The target is a helix-turn-helix transcriptional regulator.

Target sequence: MELFVSIGARLRQERERIGLSQTEFAAIADKAGVAGATRQSQSLYEKGKRMPDAGYLAVVAAAGVDVSYVLTGQRQGGVASAPTQEQDSPLTHEERALLENFRHCSPDTRAAIKATSDALAQRRRKKTG

Starting binder sequence: SLEEDLIAFFRSRGIGDEAAERAAIIMLRQLGRDPARLRRHARRLEALIRQAERERRQVPPGSEEGRDFTRLIRDLEVLLLAIRFRIRSQ

This is the structural model for those sequences.
């Protein structure tokens, strides 16, 4: 299972780049509702003994993991380029927290928050392209 | 929106895996819009699918490893479809 070992090693690299322990990383996935998200499972993923599913990958991508790198082994310049639009994707820690809170609101509350945000952003937006 | 358009595309293809859809949306946001970058990543995913298929043939299909490979291949195929959708939509 050479492929699992390679993916697991790059997943570990990304976790360490972000600065989180295995316990902290697993807690993020658990909080987002990923079934079986424990430190032990994280260790198995990183050793290539178990392959994480797309649900796990989506959650860690939102936390800043470069999923394309984890899967392919190739970085496409997004990490080194601070002024690029790729800093908007993935989200900053603050942006992620806001999005998480938003997703846990009722549909009516989400609509109200979005309308307020759109109004304030439109008033401050300039034609910068 | 990208999310709405991609989800509609996946439904038209008979795909209803919400977790894979979320992963695909986030991956596309990380990759951006450059068609050359998108095509390069599509080729890498195609190669990964072939490698995963070869390695899966080396383990029993009913094993834990065999199921992990099958899930990985399905997930990679969804991600590949998402990239191809974005290339065609530009």
């Amino acid at each position: 299972m050479e492929l699992f070992v390679s993916i697991g090693a790059r997943l570990r690299q990304e976790r360490e780049r972000i600065g989180l322990s295995q316990t902290e990383f697993a807690a993020i996935a658990d909080k987002a509702g990923v079934a079986g998200a424990t430190r032990q499972s994280q260790s198995l993923y990183e050793k290539g003994k178990r392959m994480p599913d797309a649900g796990y990958l989506a959650v860690v991508a939102a936390a800043g993991v470069d999923v394309s790198y984890v899967l392919t082994g190739q970085r496409q310049g997004g990490v080194a380029s601070a002024p690029t639009q790729e800093q908007d994707s993935p989200l900053t820690h603050e942006e992620r927290a806001l999005l998480e809170n938003f997703r846990h609101c009722s549909p009516d509350t989400r609509a109200a928050i979005k309308a307020t945000s759109d109004a304030l952003a439109q008033r401050r937006r300039k034609k910068t392209g | 929106s990208l999310e709405e358009d991609l989800i509609a595309f996946f439904r038209s293809r008979g795909i209803g895996d919400e977790a894979a859809e979320r992963a695909a949306i986030i991956m596309l946001r990380q990759l951006g819009r450059d068609p050359a970058r998108l095509r390069r990543h599509a080729r890498r995913l195609e190669a990964l699918i072939r490698q995963a298929e070869r390695e899966r043939r080396q383990v029993p299909p009913g094993s834990e490893e065999g199921r992990d490979f099958t899930r990985l291949i399905r997930d990679l195929e969804v991600l590949l479809l998402a990239i191809r959708f974005r290339i065609r939509s530009q």

Every structure and every change in binding described here is computed, not measured.

## Variant 1: position 75

The first swap puts lysine in place of Asp75, which lies in the binder's fourth helix, rests against target Ala54 and hydrogen-bonds to its backbone. Modelled in complex with the target, this variant is seemingly a far weaker binder. It finds no reliable placement, perhaps because a long, positively charged side chain is hard to accommodate here. The starting design remains the template, the best design so far.

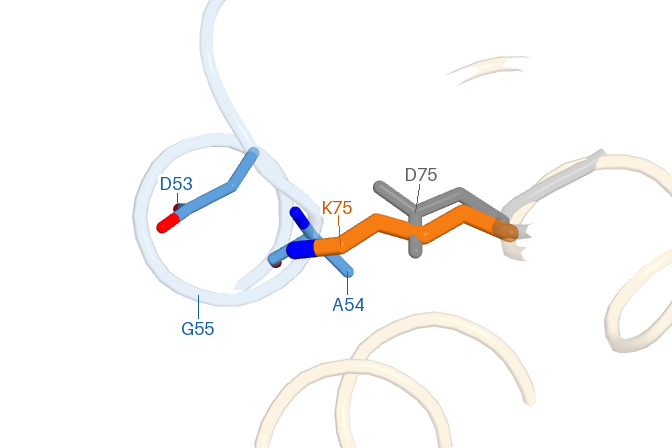
Lysine in place of Asp75, laid onto the earlier pose near target Asp53, Ala54 and Gly55, with the old side chain gray, the new one orange and target residues blue. In every panel, a dashed line is a polar contact in that particular model; the discussion ignores those that don't recur across predictions.

## Variant 2: positions 19, 44 and 68

Arginine goes in place of Ala19, glutamine in place of Arg44 and leucine in place of Asp68. In the template, Ala19 grazes target Ala54, Gly55 and Ala58; Arg44 meets target Thr72 and Gln74; and Asp68 touches target Phe4 and Met51, hydrogen-bonding to the latter's backbone. The predicted verdict is greatly reduced binding, and the template stays. No dependable complex emerges. Losing the Asp68 hydrogen bond is a plausible cause, but any of the swaps could be responsible.

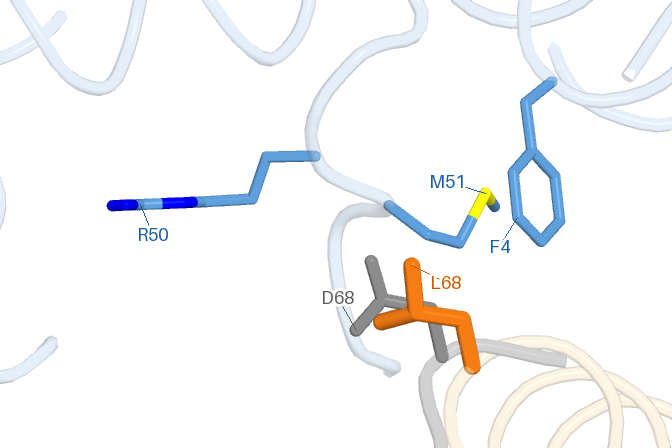
Leucine in place of Asp68, with target Phe4, Arg50 and Met51.

## Variant 3: positions 20, 37 and 72

This variant has proline in place of Ala20, lysine in place of Arg37 and isoleucine in place of Leu72. Ala20 brushes target Ala54, Arg37 leans on target Gln76, and Leu72 contacts target Leu3 and Met51. Predicted affinity worsens, so the swaps are dropped. Pro20 sits against target Ala54, but Lys37 only skims target Gln76, and Ile72 keeps target Met51 while losing Leu3. Thinner packing, or a proline straining the second helix, could explain the decline.

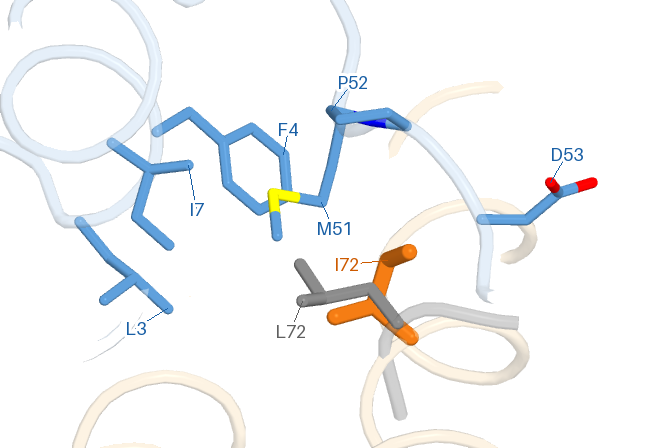
Isoleucine in place of Leu72, with target Leu3, Phe4, Ile7 and Met51.

## Variant 4: position 75

Here isoleucine stands in place of Asp75, the hydrogen-bonding partner of target Ala54. The swap is worth a look because it is predicted to improve binding greatly, and this variant becomes the template. Ile75 nestles against target Asp53, Ala54 and Leu57. Binder Ala19, Asp68 and Arg71 also gain contacts, although Glu55 loses its hydrogen bonds to the target's backbone. Taken with the lysine result, this suggests a site that prefers nonpolar packing to either charge, since burying a charged group means stripping away its water.

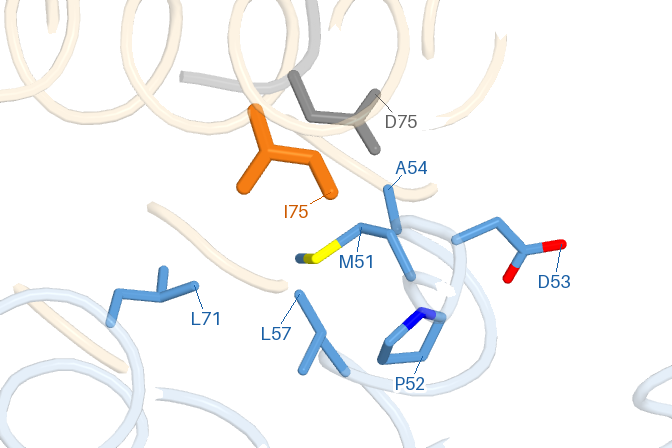
Isoleucine in place of Asp75, with target Met51, Asp53, Ala54, Leu57 and Leu71.

## Variant 5: positions 27, 31 and 35

The swaps are phenylalanine in place of Met27, valine in place of Leu31 and leucine in place of Pro35. Met27 and Leu31 lie just within reach of target Ser68, while Pro35 has no lasting partner. With these applied, predicted binding should persist about unchanged, and the template is kept. Phe27 settles against target Ser68, Val31 stays marginal and Leu35 remains out of contact. Binder Gln30 gains hydrogen bonds to the target's backbone, without evident net benefit.

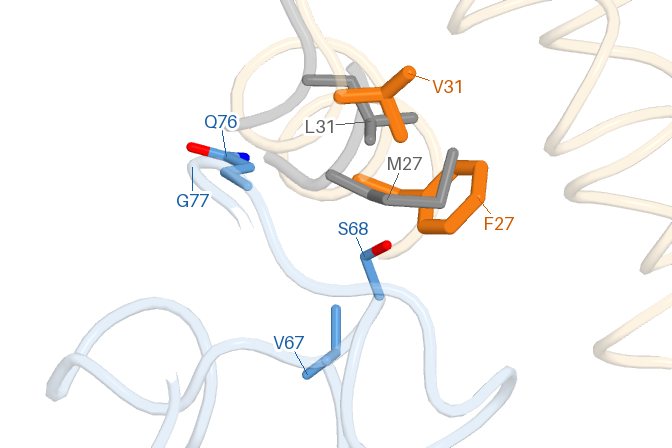
Phenylalanine in place of Met27 and valine in place of Leu31, with target Val67, Ser68 and Gln76.

## Variant 6: positions 40 and 51

The third helix receives histidine in place of Arg40, which grazes target Gln74, and phenylalanine in place of Gln51, which touches target Leu3. The modelled variant is seemingly no different as a binder, and neither swap is retained. His40 hydrogen-bonds to target Gln74, and Phe51 keeps the contact with target Leu3. An exposed hydrogen bond may gain little because it merely replaces one to water.

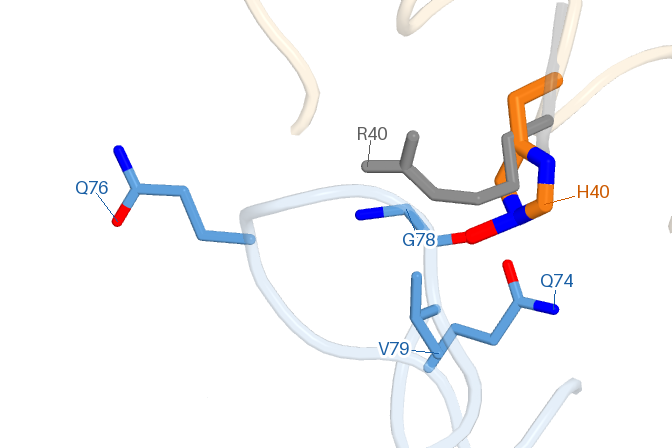
Histidine in place of Arg40, with target Gln74 and Gln76.

## Variant 7: positions 27, 69 and 77

Phenylalanine in place of Met27 is now joined by tyrosine in place of Phe69 and glutamine in place of Glu77. Met27 skims target Ser68, Phe69 rests on target Phe4, and Glu77 has no regular contact. The computed verdict is essentially unchanged binding, leaving the template as it is. Phe27 again meets target Ser68, and Gln77 stays clear. Tyr69 preserves the ring contact and hydrogen-bonds to the backbone of target Met1, a chain end that may be too mobile to reward it.

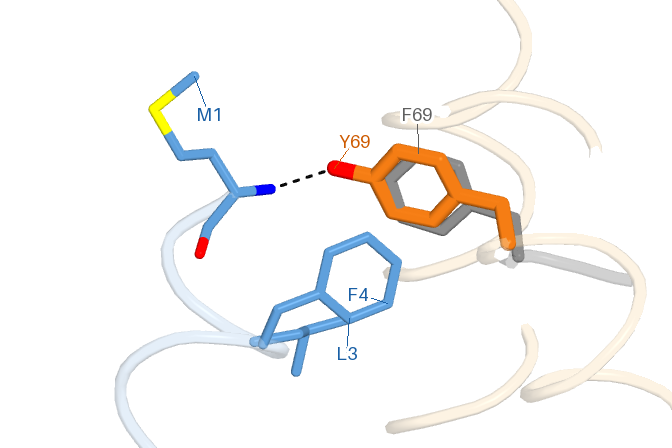
Tyrosine in place of Phe69, with target Met1, Leu3 and Phe4.

## Variant 8: positions 19 and 23

The second helix takes aspartate in place of Ala19 and asparagine in place of Ala23. These alanines face target Ala54 and Ala58, respectively. Predicted affinity is maintained, and so is the template. Asp19 extends to target Gly55, and Asn23 to target Ala54, each keeping the old contact. The wider coverage may be offset by the cost of putting polar groups against a largely nonpolar surface.

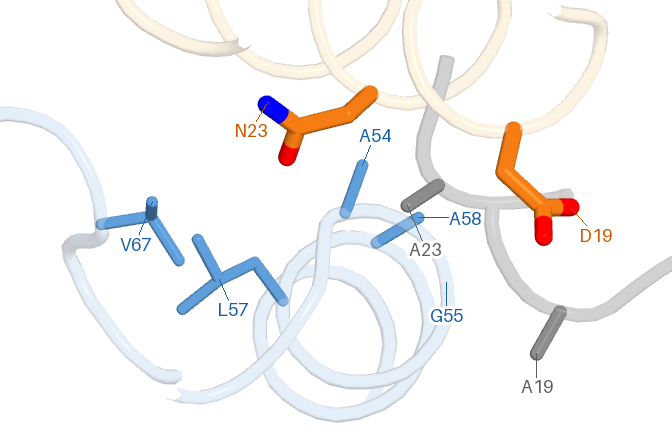
Aspartate in place of Ala19 and asparagine in place of Ala23, with target Ala54, Gly55 and Ala58.

## Variant 9: position 41

Tyrosine goes in place of His41, a third-helix residue that hydrogen-bonds to target Ser68 and touches Gln74. The swap is worth a look because it hardly moves predicted binding, and it is not carried forward. Tyr41 lies against target Ser68, Gln74 and Gln76 and hydrogen-bonds to the backbone from Gln74 to Gln76. The richer contacts do not explain the flat result.

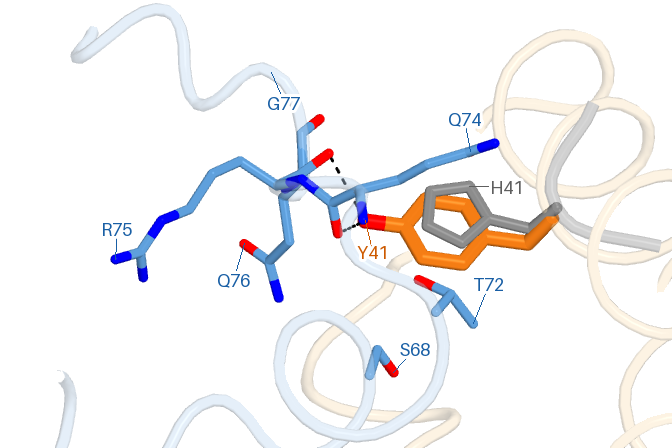
Tyrosine in place of His41, with target Ser68, Gln74, Arg75 and Gln76.

## Variant 10: position 69

This variant carries leucine in place of Phe69, the neighbor of target Phe4. With the swap applied, modelled binding should stay much the same, so the template stands. Leu69 touches target Met1 as well as Phe4, while binder Arg71 loses target Met51. Nonpolar bulk seems sufficient here, with no need for an aromatic ring.

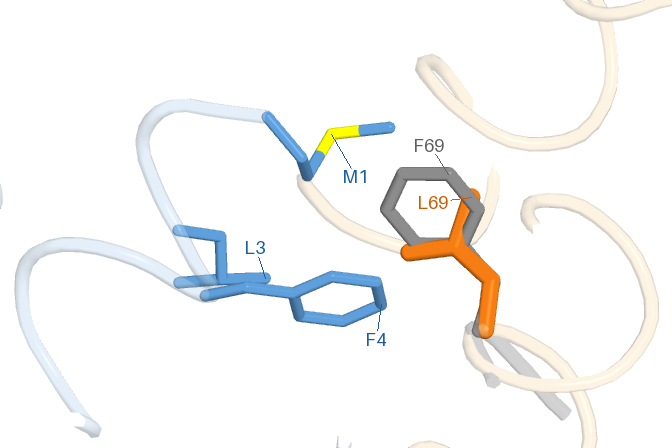
Leucine in place of Phe69, with target Met1, Leu3 and Phe4.

## Variant 11: positions 37, 65 and 72

Serine goes in place of Arg37, lysine in place of Glu65 and proline in place of Leu72. Arg37 hydrogen-bonds to the backbone of target Gln76, Glu65 touches target Met1, and Leu72 sits among target Phe4, Ile7 and Met51. In the model, the variant is seemingly a much weaker binder, and it is set aside. Its position on the target is uncertain. Pro72 is a natural suspect, since it removes a well-packed leucine and interrupts helical hydrogen bonding, but the other swaps may contribute.

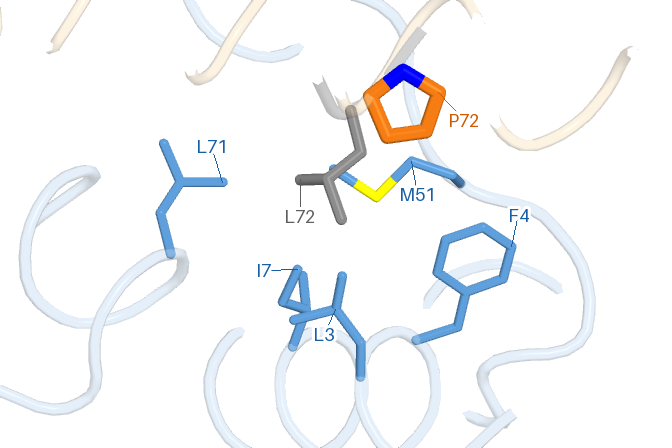
Proline in place of Leu72, with target Leu3, Phe4, Ile7, Met51 and Leu71.

## Variant 12: positions 45 and 64

Asparagine stands in place of Leu45, which contacts target Thr72, and glutamine in place of Glu64, which has no consistent partner. The predicted verdict is little change in binding, and the template holds. Asn45 nearly loses target Thr72, whereas Gln64 reaches target Arg50. Binder His41 picks up target Thr72 and Gln76, so gains and losses may cancel.

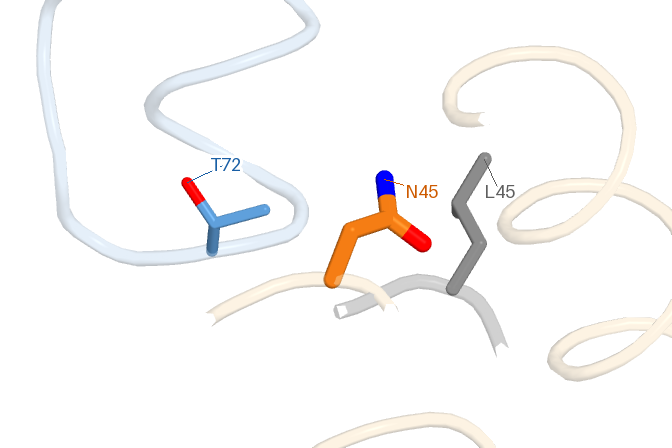
Asparagine in place of Leu45, with target Thr72.

## Variant 13: positions 22 and 64

Glutamine in place of Glu64 is now paired with leucine in place of Arg22. Glu64 makes no lasting contact, and Arg22, in the second helix, only brushes target Ala58. Predicted affinity improves, and both swaps enter the template. The binder repositions, bringing Leu22 against target Ala58 and Ile113, and Gln64 against target Arg50. Trading a charge for a leucine on nonpolar surface is the likelier cause, since Gln64 brought no net gain in its earlier pairing, but neither swap is tested alone.

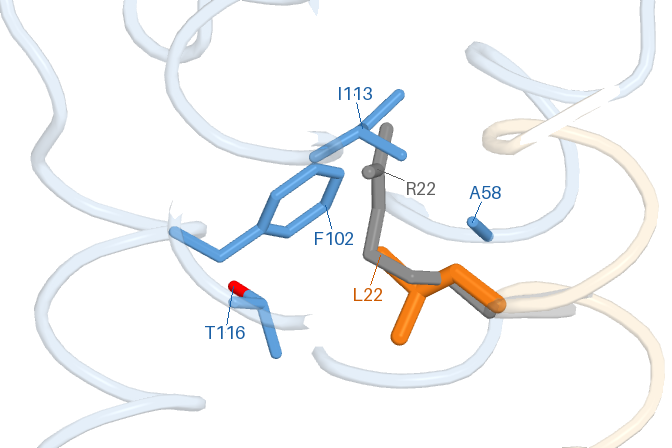
Leucine in place of Arg22, with the old binder laid onto the new pose beside target Ala58, Phe102, Ile113 and Thr116.

## Variant 14: position 23

Leucine goes in place of Ala23, which rests against target Ala58. The swap is worth a look because predicted binding scarcely changes, and the template keeps its alanine. The binder adopts a different pose in which Leu23 has no stable contact. Its first helix gains target Leu91 and Leu99 while its second loses target Ala54, Ala61 and Ile113, apparently an even exchange.

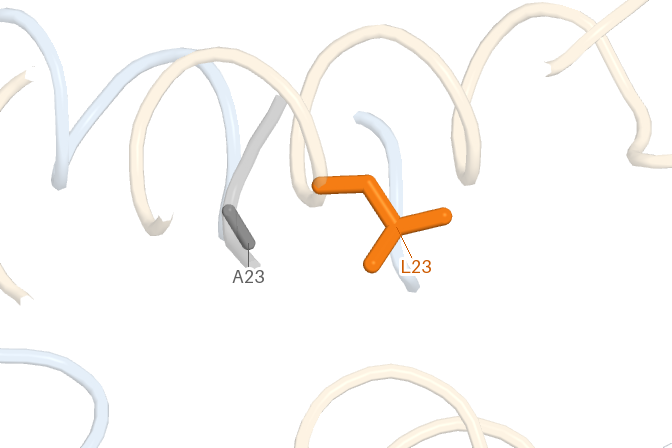
Leucine in place of Ala23, with the old binder laid onto the new pose and no target residue near enough to draw.

## Variant 15: positions 65, 69 and 76

The fourth helix receives proline in place of Glu65, tyrosine in place of Phe69 and phenylalanine in place of Leu76. The old residues touch target Met1, Phe4 and Leu71, respectively. With these applied, predicted binding should strengthen, and the variant becomes the template. Pro65 retains target Met1, Tyr69 spans target Met1 and Phe4, and Phe76 bridges target Leu3 and Leu71. The binder also resettles, with Leu22 leaving target Ile113 for Ala54 and Leu57. Fuller nonpolar packing probably helps, and proline is often tolerated near the start of a helix, but no single swap can be credited.

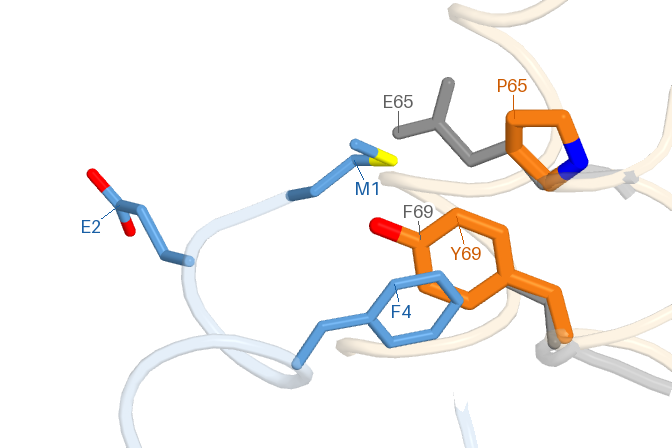
Proline in place of Glu65 and tyrosine in place of Phe69, with the old binder laid onto the new pose beside target Met1, Glu2 and Phe4.

## Variant 16: positions 27, 28 and 71

The swaps are phenylalanine in place of Met27, alanine in place of Leu28 and serine in place of Arg71. Met27 and Leu28 have no regular target partners, while Arg71 lies near the similarly charged target Arg50. Modelled with the target, the variant seemingly binds about as well as the template, which is kept. The binder moves, and none of the new residues holds a contact. Removing the likely repulsion brings no net gain in this combination.

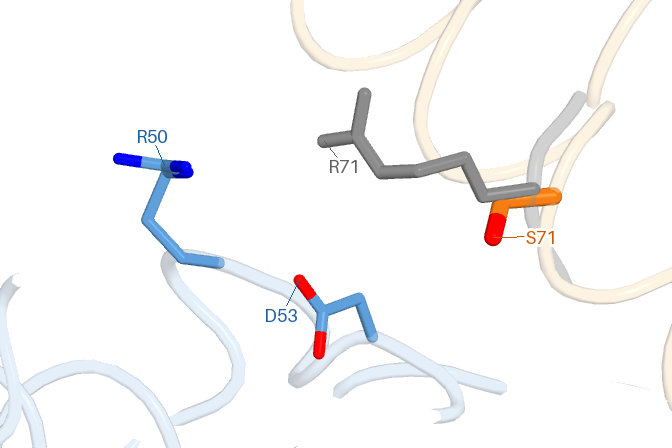
Serine in place of Arg71, with target Arg50 and Asp53.

## Variant 17: position 27

Phenylalanine in place of Met27, which lacks a consistent target contact, is now tried alone. The computed verdict is reduced binding, and methionine stays. Phe27 reaches target Ser68 in an altered pose, where binder Ile75 gains target Asp53 and Leu57 but Leu22 loses target Ala54 and Leu57. That loss may outweigh the gains. The same swap appears in earlier, neutral combinations, so its effect seems to depend on context.

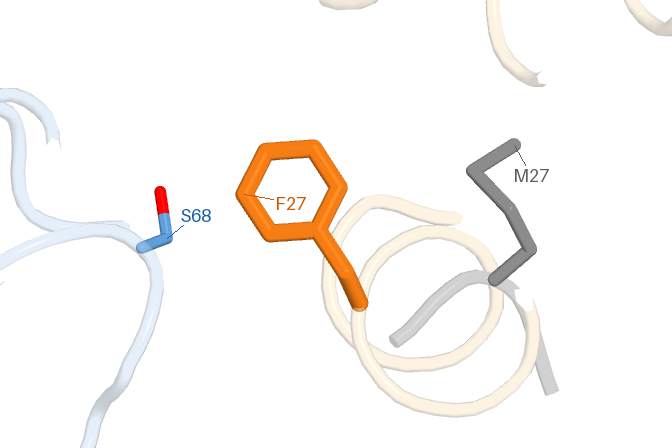
Phenylalanine in place of Met27, with the old binder laid onto the new pose beside target Ser68.

## Variant 18: position 16

Aspartate goes in place of Gly16, a loop residue that skims target Phe102, Arg103 and Cys105. Predicted affinity worsens, and the swap is discarded. Asp16 finds no lasting partner, and as the binder reorients, its Leu31 loses target Gln76 and its Phe76 loses target Leu3. Glycine may permit a turn or a close approach that aspartate hinders.

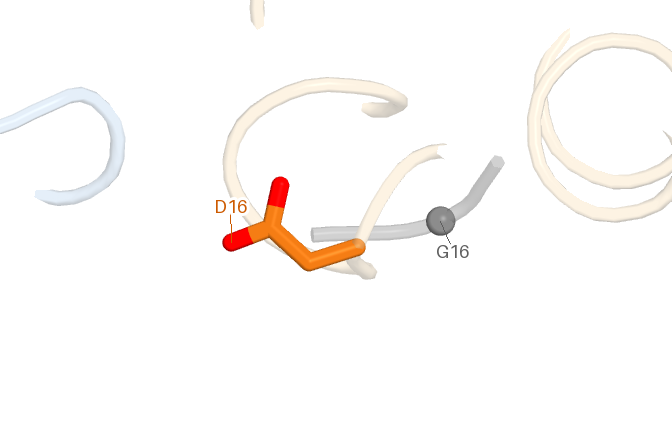
Aspartate in place of Gly16, with the old binder laid onto the new pose and no target residue near enough to draw.

## The resulting design

The best design overall is variant 15, which carries Leu22, Gln64, Pro65, Tyr69, Ile75 and Phe76. Its interface is modelled with confidence, and it is predicted to bind far better than the starting design.

Final binder sequence: SLEEDLIAFFRSRGIGDEAAELAAIIMLRQLGRDPARLRRHARRLEALIRQAERERRQVPPGSQPGRDYTRLIRIFEVLLLAIRFRIRSQ

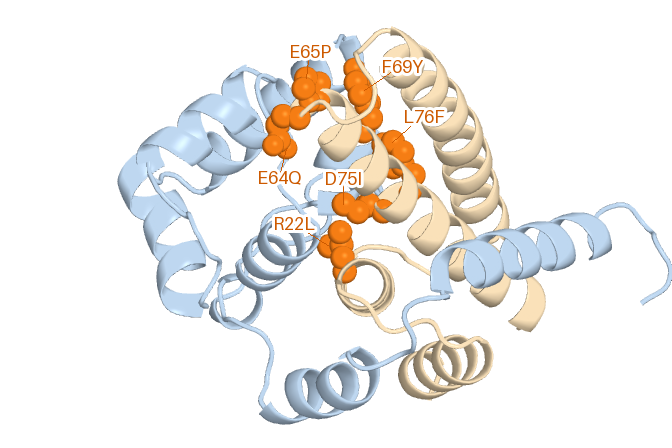
The whole final complex, with the target pale blue, the binder pale orange and the side chains that differ from the start as orange spheres.

The predictions favor a nonpolar face on the binder's fourth helix. The clearest preference is for isoleucine at position 75, against target Ala54. Nearby, Leu72, a bulky residue at 69 and Phe76 together cover target Met1, Leu3, Phe4, Ile7, Met51 and Leu71. Leucine at binder position 22 appears to extend this patch over target Ala54, Leu57 and Ala58, while binder Ile7, Phe10 and Ile25 meet the target's Leu98, Leu99 and Phe102.

Polar partners surround this core in the model. Binder Asp68, Glu21 and Arg29 form salt bridges with target Arg50, Arg103 and Glu95, respectively, and binder Gln30, Arg44 and Glu55 hydrogen-bond to the target's backbone. Extra hydrogen bonds around the rim bring little predicted gain.

The predictions argue against a charge at binder position 75, aspartate at 16 and phenylalanine alone at 27. They also suggest keeping Asp68 and Leu72 and avoiding proline within a helix, although that evidence comes only from combined swaps.